# A helical minibinder for inosine 5-monophosphate dehydrogenase

The target is inosine 5-monophosphate dehydrogenase from Zetaproteobacteria.

Target sequence: MLVKNIMVTDAVIAHVDDAVGDVLEKMRSASLRMVPVIDQNRHVVGVISTHTILEKTVPNYIVSGDLNQISYAPDLGILRKQYDVIACEKASEIMDPKPLTVGEEESLLSVAAAMITYTKHEYAVVIDAQHHLLGVVSAGDILDRLKLTEQGGDDA

Starting binder sequence: SMTIMELMELLKAIFSASSIIFEKLFWKGIDSPELVRELLYLSRRYEEVREELARKLAEEAARSRRSQ

The two are predicted to dock like this:
Amino acid sequence: MLVKNIMVTDAVIAHVDDAVGDVLEKMRSASLRMVPVIDQNRHVVGVISTHTILEKTVPNYIVSGDLNQISYAPDLGILRKQYDVIACEKASEIMDPKPLTVGEEESLLSVAAAMITYTKHEYAVVIDAQHHLLGVVSAGDILDRLKLTEQGGDDA
Amino acid sequence: SMTIMELMELLKAIFSASSIIFEKLFWKGIDSPELVRELLYLSRRYEEVREELARKLAEEAARSRRSQ
Repeated sequence: MLVKNIMVTDAVIAHVDDAVGDVLEKMRSASLRMVPVIDQNRHVVGVISTHTILEKTVPNYIVSGDLNQISYAPDLGILRKQYDVIACEKASEIMDPKPLTVGEEESLLSVAAAMITYTKHEYAVVIDAQHHLLGVVSAGDILDRLKLTEQGGDDA
Repeated sequence: SMTIMELMELLKAIFSASSIIFEKLFWKGIDSPELVRELLYLSRRYEEVREELARKLAEEAARSRRSQ
């Protein structure tokens, strides 16, 4: 099974100069968790995902600290203020500039292994040799197809 | 001990749960300290699962090399 067989080919996109608030509104209205970011040369240069925004909204001490010892979590007001700051920035400034990119002829297992190696990888962006967008694929889509294979396959 | 596939399923579940809570807090405006705590917990849990999965993949690669 190749990534081109399951990828979404009509993906909603963002451009490098888009305001992140507008990108988030497109995501909200379309129920999307990720959009690729495209530059003026049609190259894929990044991604904005709900995970991308969470990383910039959640304070670093929470991720690196001991949650069992936190006597007071930041309230929603603090997280909302950070979200509003992020929404005013350009896509190029907030995006993850190192998206997981793959070729359309790659296997699902190969792409799954690459997703695990990258630290924030709900999605892979499928590109051609000129770095133009061909599609997007989620970790969930891959896991669903690999799970169907495992249920019917051998496990040695 | 969890298999690679079980860890990947757990990671998918964490992504899904985190996205749902994100939507409630930031897109639907639900003001819930419990949801904030759950989001923070899931952020940490994501990192733990990713590290375990990376370690298992490294172990599997090492076993494959020795079999060659």

Every structure and every verdict on binding here comes from prediction, not measurement.

## Trial 1: M8F and L25Y

Both mutations put aromatic rings on the binder's first helix. M8 rests against target A112 and L143, while L25 makes a backbone hydrogen bond to target R80.

The variant scores below the starting design, which remains the current lead. It cannot be placed reliably on the target. The rings may be too bulky for sites that held aliphatic chains, but either mutation could be responsible.

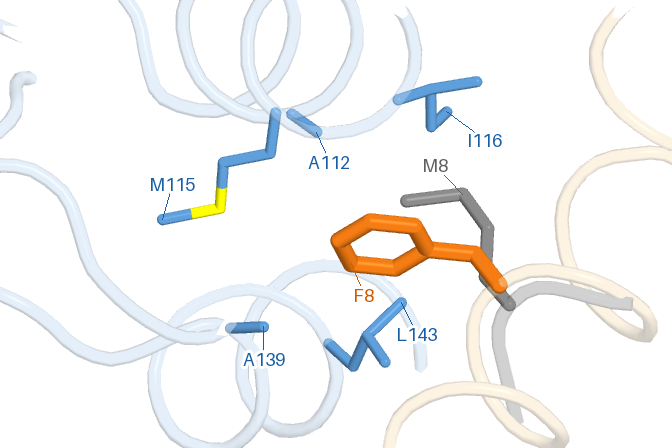
M8F is laid onto the earlier pose near target A112, M115, I116 and L143, with the old side chain gray, the new one orange and target residues blue. Here and below, any dashes link polar atoms that lie close in one sampled model; some don't hold up in repeat predictions, and the text doesn't count them.

## Trial 2: R50L

R50, on the binder's second helix, only grazes target I116. With leucine in its place, the design scores level with the current lead, and the mutation is not kept.

L50 lies against target T119, and binder I4 reaches target I116. However, binder K12 and L53 lose packing contacts, and binder E47 comes near the like-charged target E55. These gains and losses may cancel.

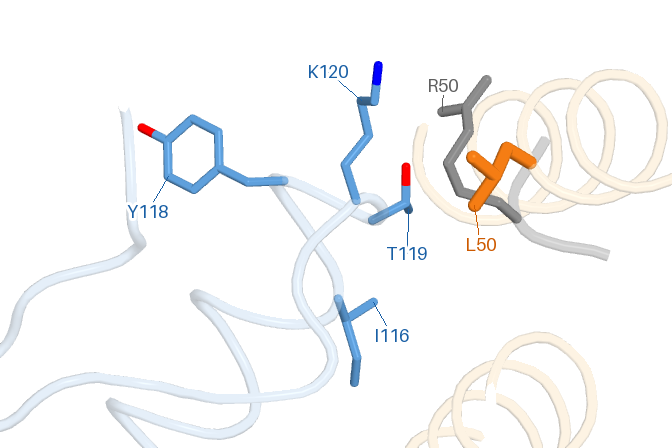
R50L is shown with target I116, Y118, T119 and K120.

## Trial 3: E23K and Y46V

Binder E23, on the first helix, brushes target R33. On the second helix, Y46 leans on target K120 and hydrogen-bonds to the backbone of target T119 and K120.

The pair scores about the same as the current lead, which stays in place. Neither new side chain holds a steady contact with the target. The tyrosine's hydrogen bonds seem dispensable in this pose, unless the charge reversal offsets their loss.

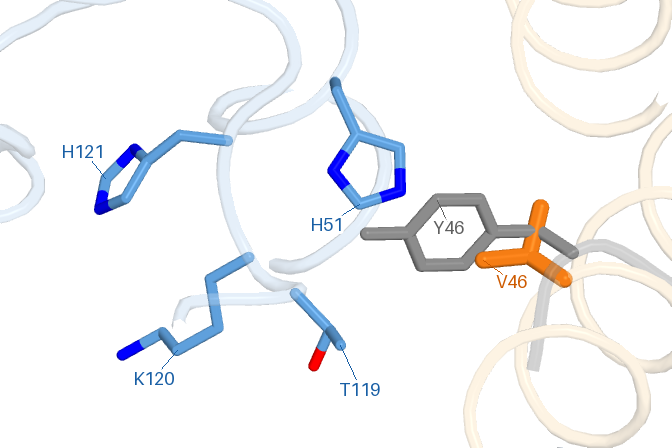
Y46V appears beside target H51, T119, K120 and H121.

## Trial 4: F15Y and D31V

F15Y adds a hydroxyl to a first-helix ring that meets target H121 and E122. D31V removes a charge from the binder's loop, where D31 touches target L76.

The score is essentially unchanged, and neither mutation is carried forward. Y15 keeps the old contacts, adds target H51 and K120, and hydrogen-bonds to the backbone of target K120 and H121. V31 still meets target L76. Losses elsewhere may balance the gains: binder K12 gives up its salt bridge to target D144, and binder R44 leaves target L67.

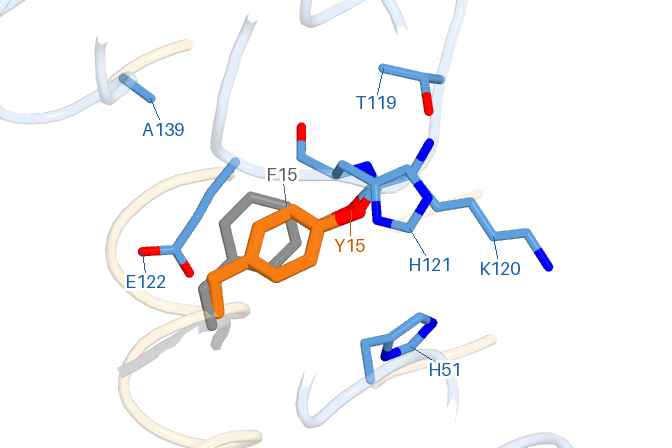
F15Y is drawn among target H51, K120, H121 and E122.

## Trial 5: F22I and D31S

F22, on the binder's first helix, sits in a largely hydrophobic patch formed by target T50, I53, L54 and Y83. It becomes isoleucine, while loop residue D31, next to target L76, becomes serine.

This variant scores below the current lead and is dropped. No dependable binding mode emerges. Since position 31 accepts valine in trial 4, the likelier cause is that isoleucine cannot fill the ring's space, though serine's effect is not tested separately.

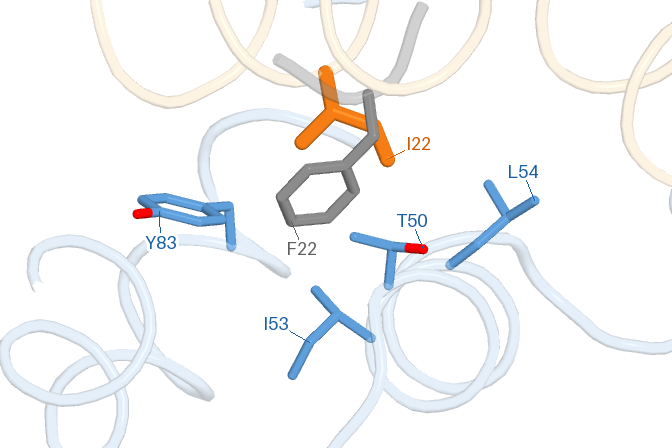
F22I is shown with target T50, I53, L54 and Y83.

## Trial 6: I20D and P33Q

Binder I20, on the first helix, makes only glancing contact with target R33. P33, near the start of the binder's second helix, has no consistent partner on the target.

Together the mutations score far above the current lead, and this variant replaces it. Neither D20 nor Q33 engages the target steadily, but the pose shifts. Binder I4 now meets target L109 and I116, and binder L7 also reaches I116. Binder K12 loses target L143 and D144, and binder F22 loses target L54.

Direct contacts do not explain so large a gain. Aspartate may suit the positive charge of target R33, and removing proline may change how the second helix begins, but neither mutation can be credited alone.

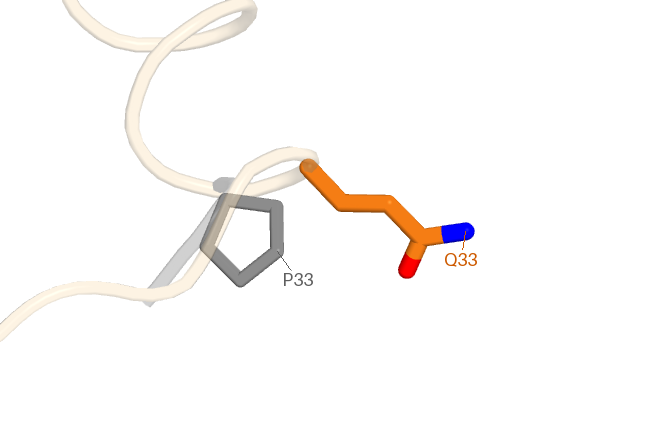
P33Q is shown with no target residue close enough to draw.

## Trial 7: L40M and L53S

Both leucines belong to the binder's second helix, with L40 against target I70 and L53 against target I116.

The result is on a par with the current lead, so both leucines stay. M40 still meets target I70, S53 only skims target I116, and binder L39 loses target I62. Methionine plausibly stands in for leucine, and the packing at position 53 appears to contribute little.

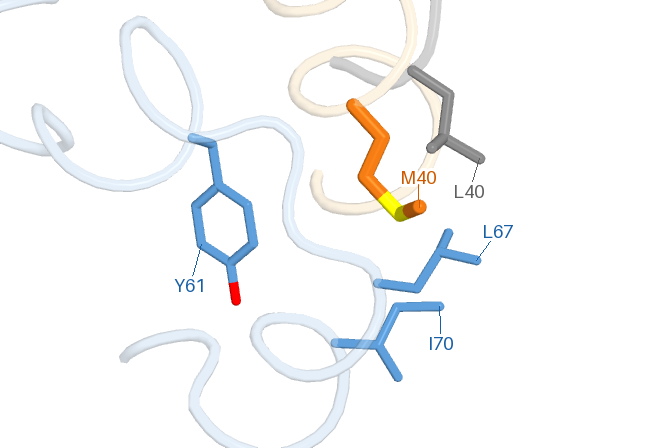
L40M appears with target Y61, L67 and I70.

## Trial 8: F22W and L53P

F22W enlarges the binder ring that now contacts target T50, I53 and Y83. L53P puts proline within the second helix, where leucine touches target I116.

The design scores far below the current lead and is set aside. Its position on the target is uncertain. Proline removes a backbone hydrogen-bond donor and may break the helix, while tryptophan may overfill its site; either could account for the fall.

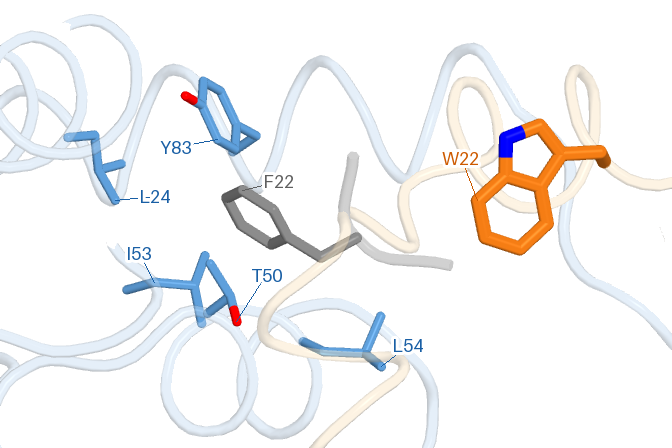
F22W is laid onto the earlier pose beside target L24, T50, I53, L54 and Y83.

## Trial 9: K12Q and F26Q

Two residues on the binder's first helix become glutamine: K12, which lies against target G140, and F26, which contacts target T57 and Y83.

Scoring far below the current lead, the pair is not retained. The prediction gives no trustworthy complex. Replacing an aromatic packing surface with a polar amide is a plausible cause, although K12Q may contribute.

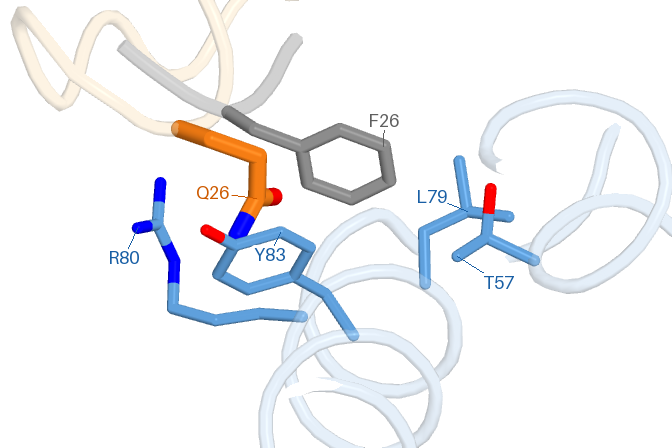
F26Q is shown near target T57, L79, R80 and Y83.

## Trial 10: L25F

Binder L25, late in the first helix, nestles against target L79 and makes a backbone hydrogen bond to target R80. Phenylalanine here scores far below the current lead, so leucine stays.

The variant has no well-defined pose, and this time a single mutation is responsible. Both side chains are hydrophobic, which suggests that shape is the problem. That reading also fits the result with tyrosine in trial 1.

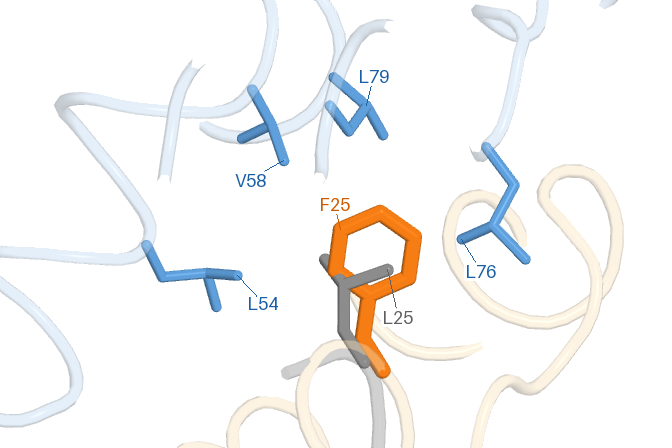
L25F is drawn with target L54, V58, L76 and L79.

## Trial 11: L25K and D31R

These mutations add positive charge around the binder's turn. L25 contacts target L79 and R80, while D31 now only brushes target L76.

The variant lands far below the current lead and is discarded, again without a reliable placement. Lysine may be a poor substitute for leucine's compact hydrophobic surface, and either new charge could repel target R80.

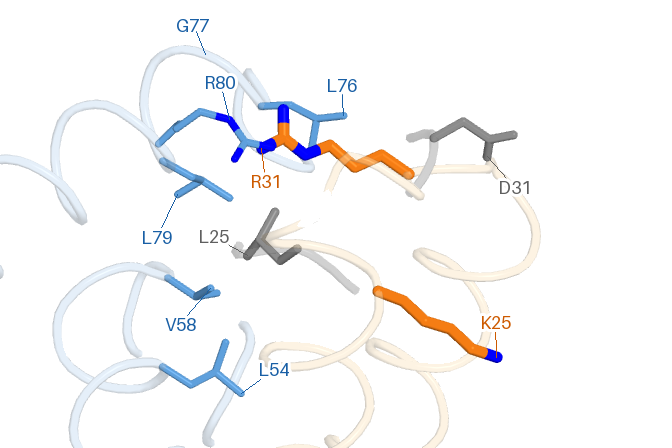
L25K and D31R are laid onto the earlier pose near target L54, V58, L76, L79 and R80.

## Trial 12: I4Y and R50T

Near the binder's N-terminus, I4 fits against target L109, A112, A113 and I116. On the second helix, R50 has just a marginal contact with target S64.

The pair scores below the current lead and is not adopted. Y4 loses target A112 but keeps its other neighbors, and binder T50 makes no lasting contact. Given the tolerance for R50L earlier, a poor fit of tyrosine against the target helix seems the likelier cause.

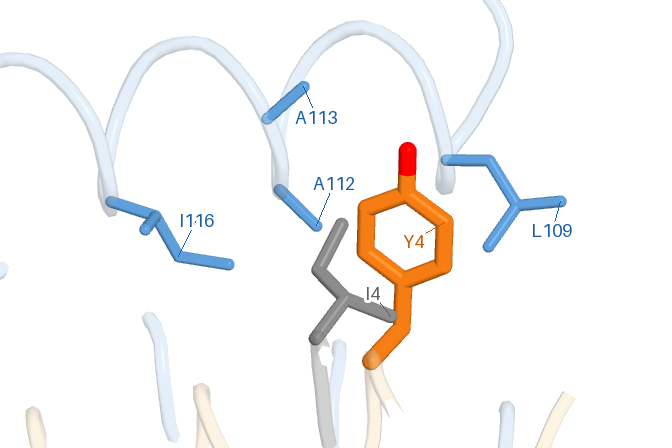
I4Y appears against target L109, A112, A113 and I116.

## Trial 13: S43L

S43, on the binder's second helix, hydrogen-bonds to the backbone of target G65. The leucine variant scores above the current lead and takes its place.

L43 settles against target L54, and the pose shifts. Binder K12 regains its salt bridge to target D144, and binder F15 adds target R33 and Y123. Binder I4, M5 and L7 lose target L109, K147 and I116, respectively. Covering hydrophobic surface here appears to be worth more than the serine's hydrogen bond and those N-terminal contacts.

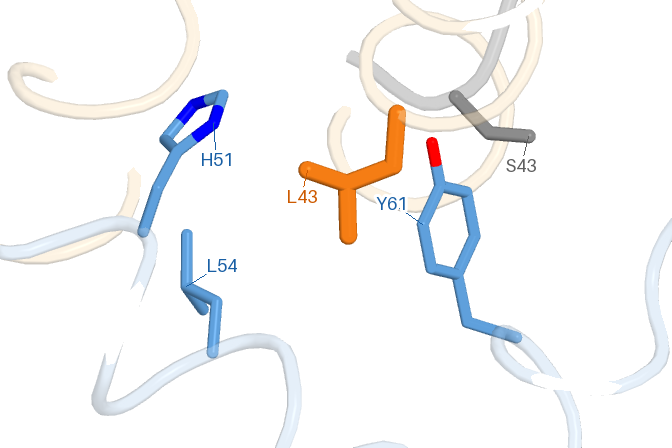
S43L is shown with target H51, L54 and Y61, with the old binder laid onto the new pose.

## Trial 14: F15N

The ring of binder F15 is now surrounded by target R33, H51, E122 and Y123. Changing it to asparagine gives a score below the current lead, which keeps its phenylalanine.

N15 retains only target E122. Binder S18 also loses its hydrogen bond to target H51, and binder S19 and Y46 lose packing against target T50 and E122, respectively. Since tyrosine is tolerated in trial 4, this site probably favors a broad ring, despite its polar lining.

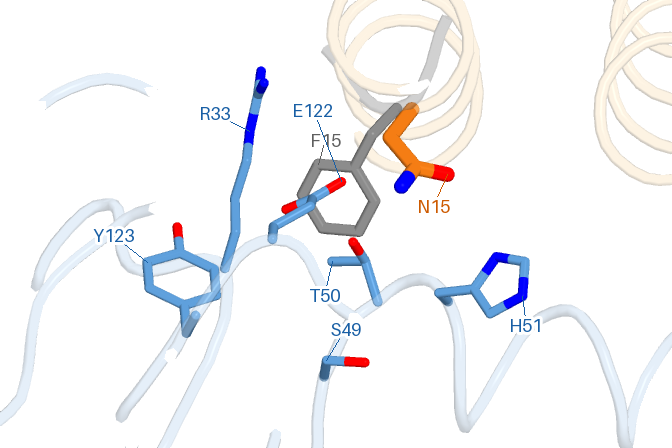
F15N is drawn among target R33, T50, H51, E122 and Y123.

## Trial 15: K12H and L57V

Binder K12 touches target G140 and forms a salt bridge with target D144. L57, far along the binder's second helix, rests on target I116.

This combination scores above the current lead, and both mutations are carried forward. H12 keeps target G140 and trades the salt bridge for a hydrogen bond to target E122, while V57 still meets target I116. Binder L43 gains target V63, and binder I4 loses target I116. The less flexible histidine may make a better-placed polar contact, but its share cannot be separated from valine's.

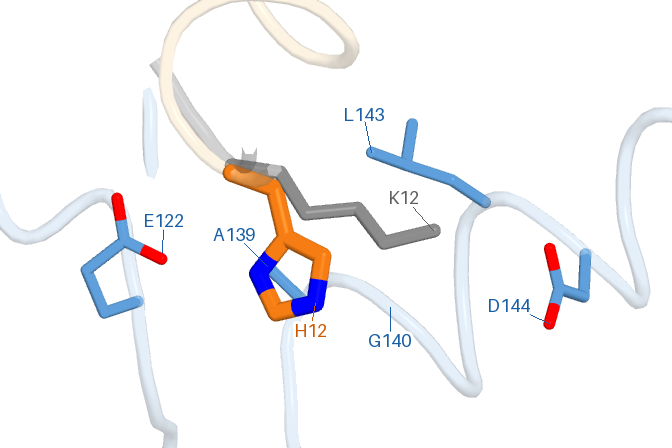
K12H is shown with target E122, G140, L143 and D144.

## Trial 16: S18M and Y46N

On the binder's first helix, S18 hydrogen-bonds to target H51. From the second, Y46 lies against target H51 and E122 and hydrogen-bonds to the latter.

The variant scores below the current lead, which stands. M18 only grazes target H51 and L54, and N46 scarcely reaches H51. Binder I4 regains target I116, but binder M8, S19 and L43 lose target M115, T50 and L54, respectively. The earlier tolerance for Y46V points toward crowding by methionine, although the tyrosine has different partners in this pose and may now matter more.

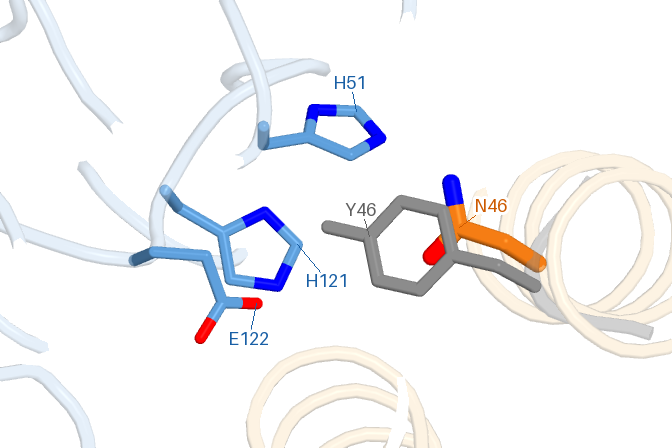
Y46N appears beside target H51, H121 and E122.

## The design with K12H, I20D, P33Q, S43L and L57V

The best design overall comes from trial 15. It scores far above the start and has a confidently predicted interface.

Final sequence: SMTIMELMELLHAIFSASSDIFEKLFWKGIDSQELVRELLYLLRRYEEVREELARKVAEEAARSRRSQ

In this model, binder D20 forms a salt bridge with target R33, and binder Q33 hydrogen-bonds to the backbone of target P74 and L76. Neither contact is steady in trial 6, so they do not establish the cause of that gain.

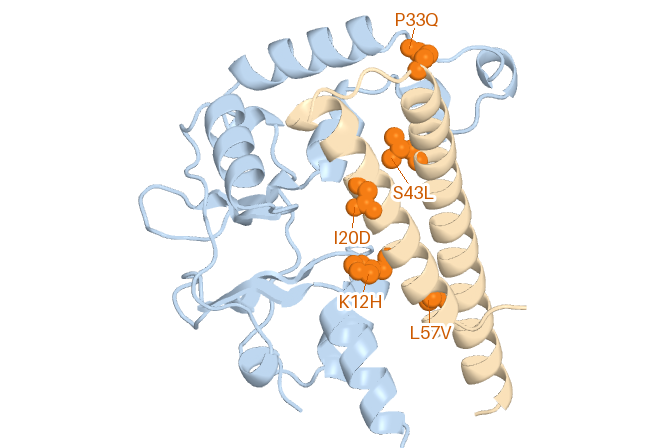
The final complex shows the target in pale blue and the binder in pale orange, with side chains that differ from the start as orange spheres.

## What this target wants from a binder

The predictions favor a closely fitted hydrophobic face on the first helix. Binder position 15 prefers an aromatic ring against target H51, E122 and Y123, and position 25 prefers leucine near target L76 and R80; single mutations support both. Paired mutations suggest keeping binder F22 against target T50, I53, L54 and Y83, and binder F26 against target L79, R80 and Y83.

On the second helix, leucine is favored over serine at position 43, where it covers target L54, V58 and V63. Binder positions 40, 50 and 53 seem more forgiving, accepting methionine, leucine and serine, respectively, in earlier poses. Around this core, the predictions favor binder D20 together with Q33, and H12 together with V57, which supply polar partners for target R33, E122 and the backbone near P74.

The predictions argue against aromatics at binder position 25 and asparagine at 15. Less certainly, because the mutations come in pairs, they disfavor resizing F22, making F26 polar, adding bulk at positions 4, 8 or 18, placing positive charge near target R80, and putting proline within the second helix.